Biochemist: The target is 5-hydroxyisourate hydrolase from Acetobacteraceae: MEMKRRHFLSGIGGSLIVPAANAAEPVARNKVNSYKVTLSTHILDMVSGKPAPNVKVNLYQETTLLFEGQTNQDGRCVILPRHQEKLAAGYYQLAFYVVEYFKRQHYAVTDPAFLNIVRIDFGIAENPASDHYHVPLLLSPYGFSTYKGS

The starting minibinder is: FRELQNFVEEVQREVGVPPQAAPMVQPMFNHFFRAVAAARSSQEVRDAADRAVRLLKYLFPDQMTPELTRRLRRKINRFMQDNGELIRAWAASQ

This is the structural model for those sequences.
Amino acid sequence: MEMKRRHFLSGIGGSLIVPAANAAEPVARNKVNSYKVTLSTHILDMVSGKPAPNVKVNLYQETTLLFEGQTNQDGRCVILPRHQEKLAAGYYQLAFYVVEYFKRQHYAVTDPAFLNIVRIDFGIAENPASDHYHVPLLLSPYGFSTYKGS
Amino acid sequence: FRELQNFVEEVQREVGVPPQAAPMVQPMFNHFFRAVAAARSSQEVRDAADRAVRLLKYLFPDQMTPELTRRLRRKINRFMQDNGELIRAWAASQ
Repeated sequence: MEMKRRHFLSGIGGSLIVPAANAAEPVARNKVNSYKVTLSTHILDMVSGKPAPNVKVNLYQETTLLFEGQTNQDGRCVILPRHQEKLAAGYYQLAFYVVEYFKRQHYAVTDPAFLNIVRIDFGIAENPASDHYHVPLLLSPYGFSTYKGS
Repeated sequence: FRELQNFVEEVQREVGVPPQAAPMVQPMFNHFFRAVAAARSSQEVRDAADRAVRLLKYLFPDQMTPELTRRLRRKINRFMQDNGELIRAWAASQ
């Protein structure tokens, strides 16, 4: 059972160190298909009504950076940590670095901007109904929305 | 302002918006209603309606068939054109 990486979340401005429960679960038995899910996002700019290209997107598990990339010209990003690697069940965080995008669009933003980094904590289920999670982001300088796409 | 809410709910039903996504559709329409309230011409209202339809297509691509897209574009544009006073009053109350 590869649950250990899924239990470490940092939600506080400093590091939160949580001792891992040292369950004596056999690693080899459950490694098969434990990494089942691919992940994608799509950023849609509510001001322009168009996708948001070239927005930096990071994926974290706890404090560990698993993926660093950016949205393409259609505002899409497929999150693939290391070549063709899927994600295991557990808790993750997407981070969208939106301020530079707003400036490139010449949107009026305050200093500091109201939205700097949009962070979405989410979970990947142990036995998911789908091999793919899609997490779109509806974005404006003063608000955002997300949901789990189907 | 129940008429605005009812319209958004009607759009959600026509698209078949899944329940988990429904709470995000109203804020999207509120954004475009604010754009309509600030509009200085019929063309600017049509542009807001077009943007709303584009976002629905990106969010719900499988549900937004070409036929539904054309029908909703017409319906949303007509609603926004015909209800400018209501939309401006709503925006002022926010």

Structural biologist: All the structures and binding outcomes here are predicted in silico rather than measured.

Biochemist: What happens in the first trial, with binder edits A21→V in helix 2 and R54→K in helix 3?

Structural biologist: The pair is predicted to weaken binding. Valine adds bulk and lysine keeps the positive charge, but neither design has a reliable placement on the target, so contacts can't explain the result.

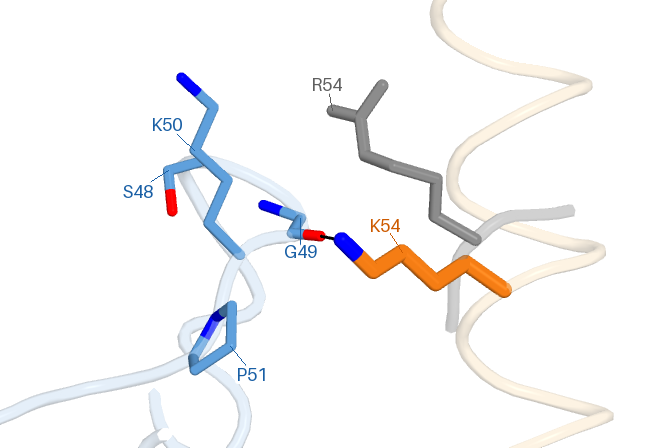
R54→K, with the old side chain in gray, the new in orange, and target S48, G49, K50 and P51 in blue. Each close-up shows one of several predicted models, with close polar atoms joined by dashes; some don't hold up in repeat predictions, and the text doesn't count them.

Biochemist: What about R51→Y, in helix 3?

Structural biologist: It underperforms the start in silico. An aromatic ring replaces a flexible, charged side chain, and where the binder sits remains uncertain.

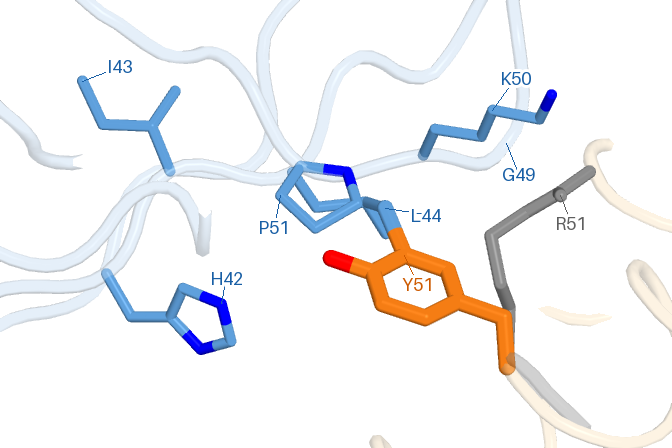
R51→Y near target H42, L44, G49 and P51, with the old binder laid onto the new pose.

Biochemist: And R54→Y with L55→N, on the same helix?

Structural biologist: That is expected to reduce affinity. One edit removes a charge and the other makes a hydrophobic position polar, but I can't separate their effects or trust the pose.

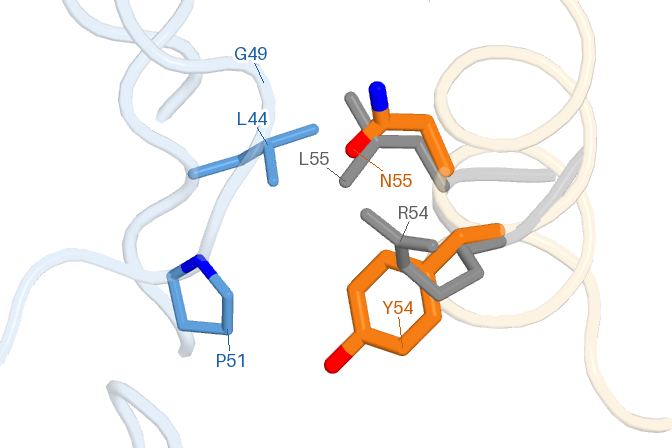
R54→Y and L55→N near target L44, G49 and P51, with the old binder superimposed on the new pose.

Biochemist: How does M28→F fare, in helix 2?

Structural biologist: It is predicted to impair binding. Phenylalanine is bulkier and stiffer than methionine, though without a dependable pose, poor fit is only a guess.

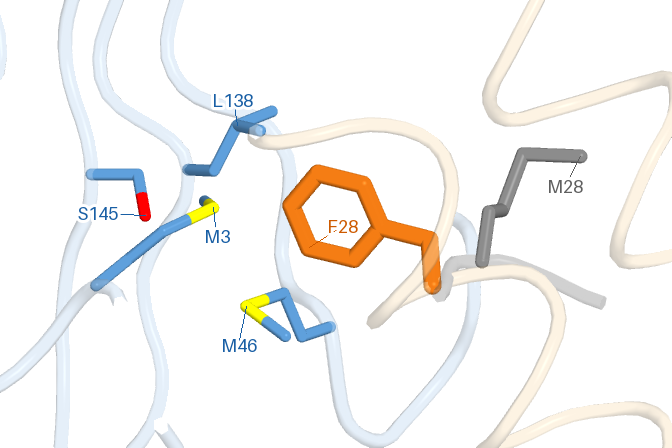
M28→F with target M3, M46, L138 and S145.

Biochemist: What of R51→M together with R54→K?

Structural biologist: Replacing both helix 3 arginines is predicted to be harmful. Again there is no trustworthy interface to interpret, and the start remains the running best.

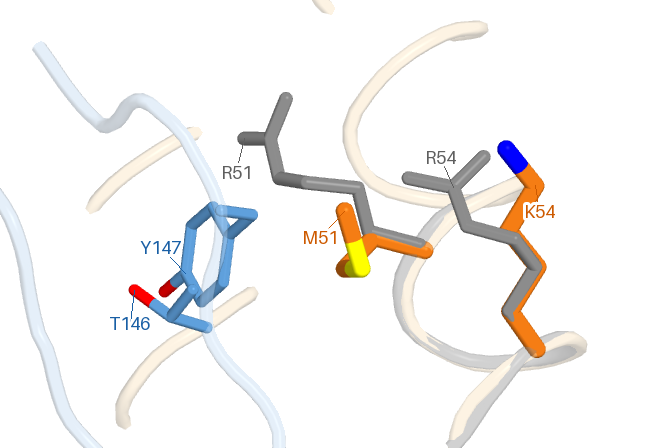
R51→M and R54→K near target T146 and Y147, with the old binder overlaid on the new pose.

Biochemist: And P23→Q with F32→Q, both in helix 2?

Structural biologist: Together they are predicted to strengthen binding greatly, and both are carried forward. The binder now has a credible pose, in which its Q32 hydrogen-bonds to the backbone of target M46, something a phenylalanine side chain cannot do. Binder Q23 makes no consistent contact, but removing proline may steady the helix. Either edit, or both, could be responsible.

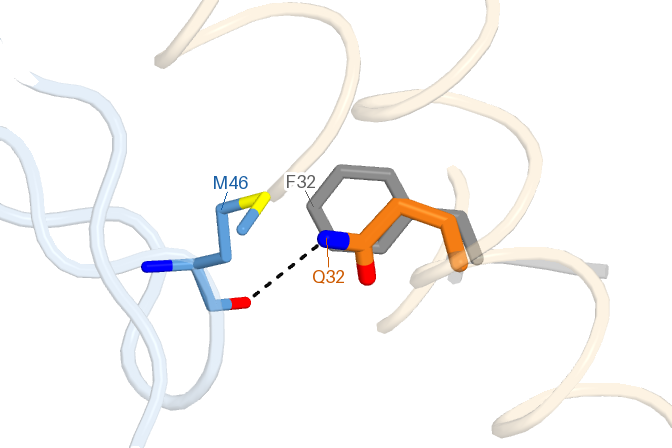
F32→Q beside target M46.

Biochemist: On that new running best, what does M24→A do in helix 2?

Structural biologist: It is expected to enhance affinity, so it stays. Methionine lay against target L138, S145, T146 and Y147. Alanine keeps the T146 and Y147 contacts, and its backbone hydrogen-bonds to S145, while binder M28 now reaches target M46. The smaller side chain probably lets the helix settle closer.

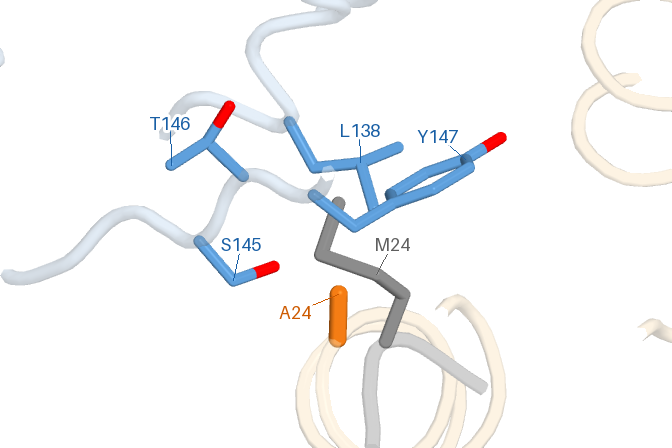
M24→A with target L138, S145, T146 and Y147.

Biochemist: How about L55→T, in helix 3?

Structural biologist: It is predicted to weaken binding sharply. Leucine rested on target L44 and G49, and with threonine the binder's whole placement becomes uncertain. A short, polar, β-branched residue probably covers that nonpolar patch poorly, and it also suits a helix less well.

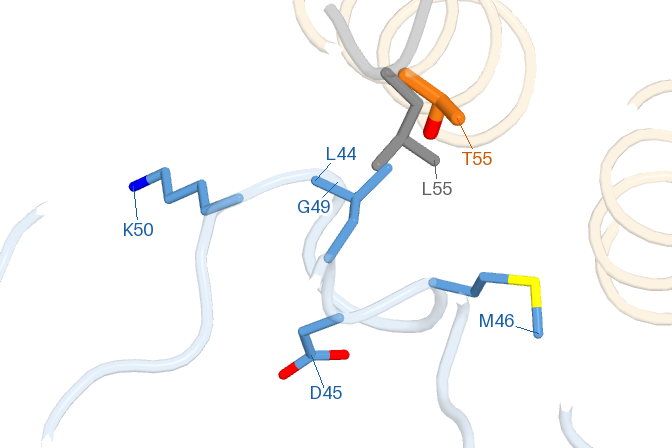
L55→T with target L44, D45, M46, G49 and K50.

Biochemist: What comes of A21→Y with R51→I?

Structural biologist: The combination underperforms in silico. Tyrosine keeps alanine's contact with target Y147, touches G149 and hydrogen-bonds to S150, while isoleucine meets target S48 and G49 as arginine did. However, binder A24 loses target S145 and T146, and binder M28 loses target M46. The added contacts may come at the cost of seating helix 2, though neither edit is isolated.

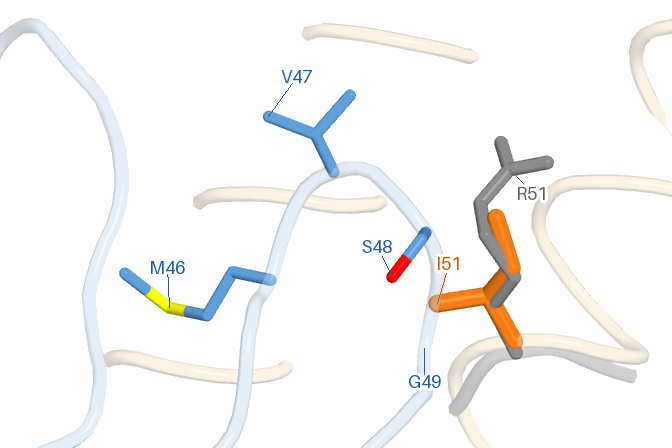
R51→I with target M46, V47, S48 and G49.

Biochemist: And H31→F, in helix 2?

Structural biologist: That is predicted to improve binding, and it joins the running best. Histidine touched target M46 and V47 and hydrogen-bonded to the M46 backbone. Phenylalanine gives up the bond, keeps both packing contacts and adds target S140. Binder P27 also gains target S145, and binder M28 gains target L138. Beside methionine and valine, a nonpolar ring seems worth more than that hydrogen bond.

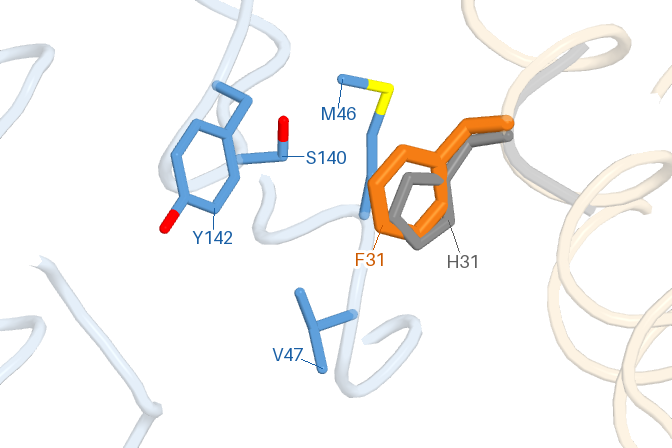
H31→F with target M46, V47, S140 and Y142.

Biochemist: What does A24→S do?

Structural biologist: It is predicted to be harmless but no real help, so alanine stays. Alanine bonded to target S145 through its backbone. Serine hydrogen-bonds to both S145 and the T146 backbone and still touches Y147, while binder P27 loses target S145. The extra bond may only repay the cost of taking a hydroxyl out of water.

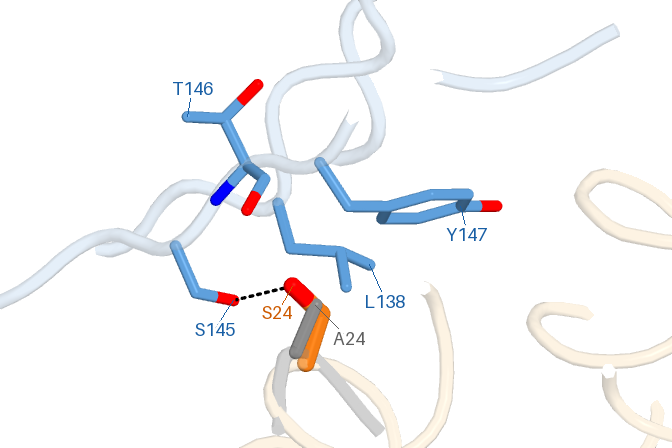
A24→S with target L138, S145, T146 and Y147.

Biochemist: How does F60→K fare, in a binder loop?

Structural biologist: It is expected to reduce affinity substantially. Phenylalanine leaned against target Y147, whereas lysine finds no lasting partner, and binder M28 loses target L138. A charged, flexible chain is probably a poor substitute for packing between aromatic rings.

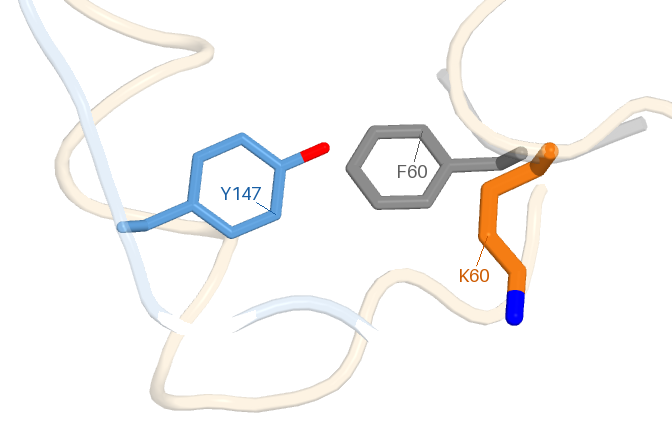
F60→K beside target Y147.

Biochemist: And Q32→R in helix 2, with D62→E in a loop?

Structural biologist: This pair is predicted to be very harmful. Arginine keeps glutamine's bond to the target M46 backbone and adds one to the V47 backbone, while binder position 62 has no stable contact either way. But binder M28 loses target M46 and L138, and binder P27 trades target S145 for M46. The longer, charged residue may disturb nearby packing, although D62→E could contribute too.

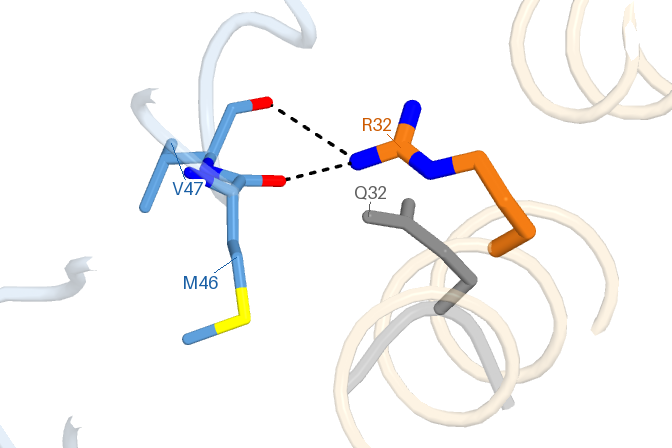
Q32→R with target M46 and V47.

Biochemist: What about R51→N with L55→F, in helix 3?

Structural biologist: That design underperforms in silico by a wide margin. Asparagine swaps arginine's packing against target S48 and G49 for a bond to the V47 backbone. Phenylalanine retains leucine's contacts with target L44, M46 and G49 and adds D45, and binder R54 gains target G49 and K50. Yet binder A24 loses its bond to target S145, and binder M28 loses target M46 and L138. Perhaps the altered helix 3 displaces helix 2.

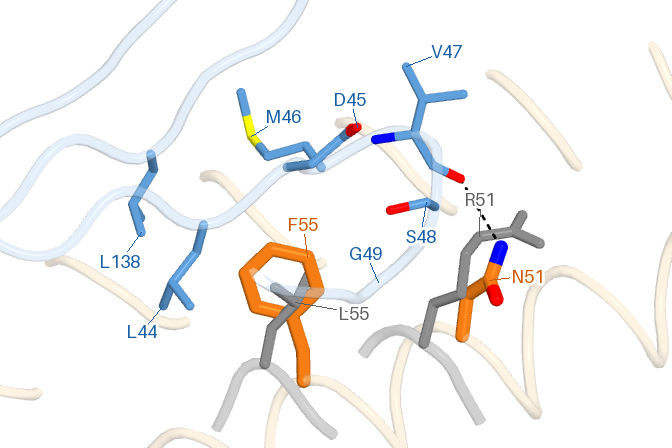
R51→N and L55→F with target L44, D45, M46, V47, S48 and G49.

Biochemist: How does M28→L compare?

Structural biologist: It is predicted to impair binding. Methionine spanned target M46 and L138, but leucine only grazes M46, and the bond from binder A24 to target S145 disappears. Both side chains are hydrophobic, so methionine's reach and flexibility probably matter.

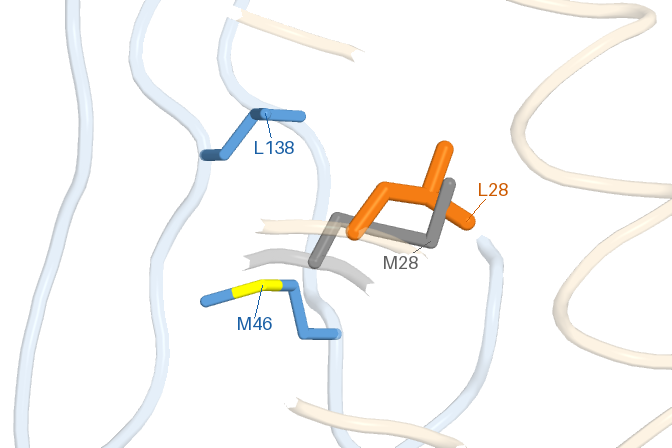
M28→L with target M46 and L138.

Biochemist: And A24→S combined with P27→Q, in helix 2?

Structural biologist: Together they are predicted to be helpful, and both are kept. Serine again bonds to target S145, adds a bond to the T146 backbone and retains Y147. Glutamine only brushes target S145, where proline packed. Binder Q20 gains a bond to the target K148 backbone, though binder M28 loses target L138. Since serine alone changed little, P27→Q appears to make the difference, at least alongside serine, perhaps by relieving strain in the helix.

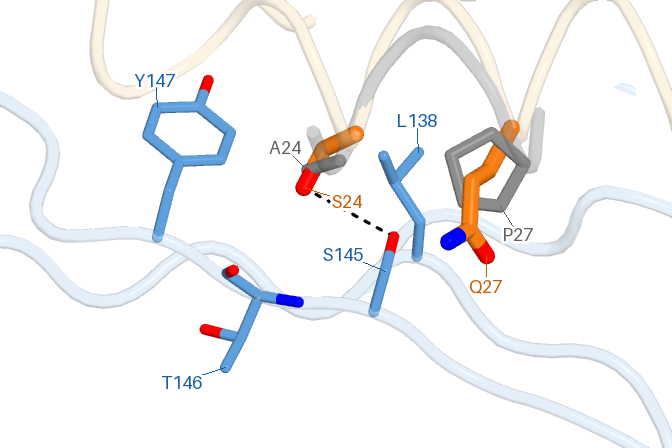
A24→S and P27→Q with target L138, S145, T146 and Y147.

Biochemist: What happens with M28→G and F31→L, on that same helix?

Structural biologist: They are predicted to weaken binding severely. Glycine scarcely reaches target M46, where methionine rested, and leucine keeps M46 but loses the ring's contacts with target V47 and S140. Binder Y58 gains a bond to the target D74 backbone, but binder S24, L55 and L59 lose target T146, G49 and L44, respectively. Shrinking both side chains probably leaves the interface underfilled, and glycine may loosen the helix.

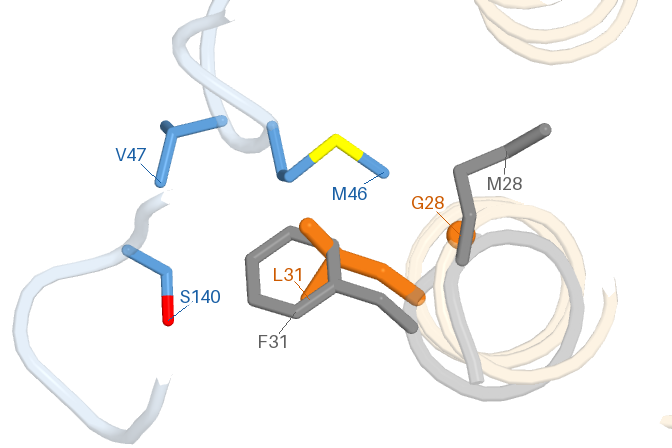
M28→G and F31→L with target M46, V47 and S140.

Biochemist: Which design is best overall?

Structural biologist: The one carrying P23→Q, M24→S by way of alanine, P27→Q, H31→F and F32→Q. It far outperforms the start in silico and has a confidently predicted interface. Its sequence is: FRELQNFVEEVQREVGVPPQAAQSVQQMFNFQFRAVAAARSSQEVRDAADRAVRLLKYLFPDQMTPELTRRLRRKINRFMQDNGELIRAWAASQ

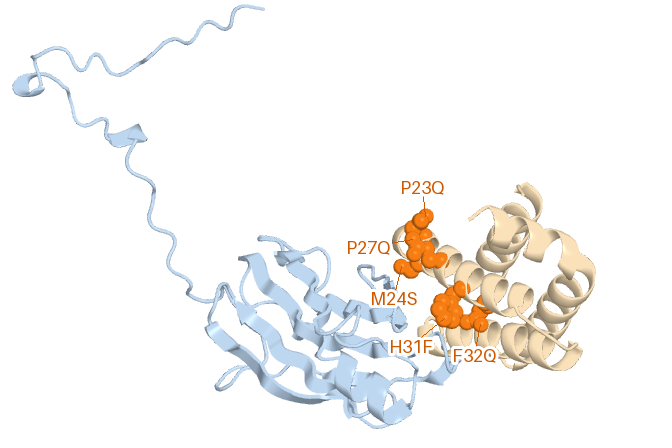
The whole final complex, with the target pale blue, the binder pale orange and side chains that differ from the start as orange spheres.

Biochemist: So what does this target want from a binder?

Structural biologist: The predictions favor hydrophobic packing around target L44, M46 and Y147, supported by hydrogen bonds, mostly to the target's backbone. On binder helix 2, that means a small alanine or serine at 24 beside target S145, flexible methionine at 28 and phenylalanine at 31 over target M46, and glutamine at 32 bonding to that residue's backbone. Binder Q20 and A21 engage target K148 and Y147, respectively, and the favored designs drop the prolines at 23 and 27.

On helix 3, binder L55, Y58 and L59 gather around target L44, while binder R51 and R54 meet target S48 and G49. In the loop, phenylalanine is preferred to lysine at 60. The predictions disfavor polar replacements at binder 55 and 60, shrinking 28 and 31 together, and edits that gain local contacts while pulling binder M28 away from target M46.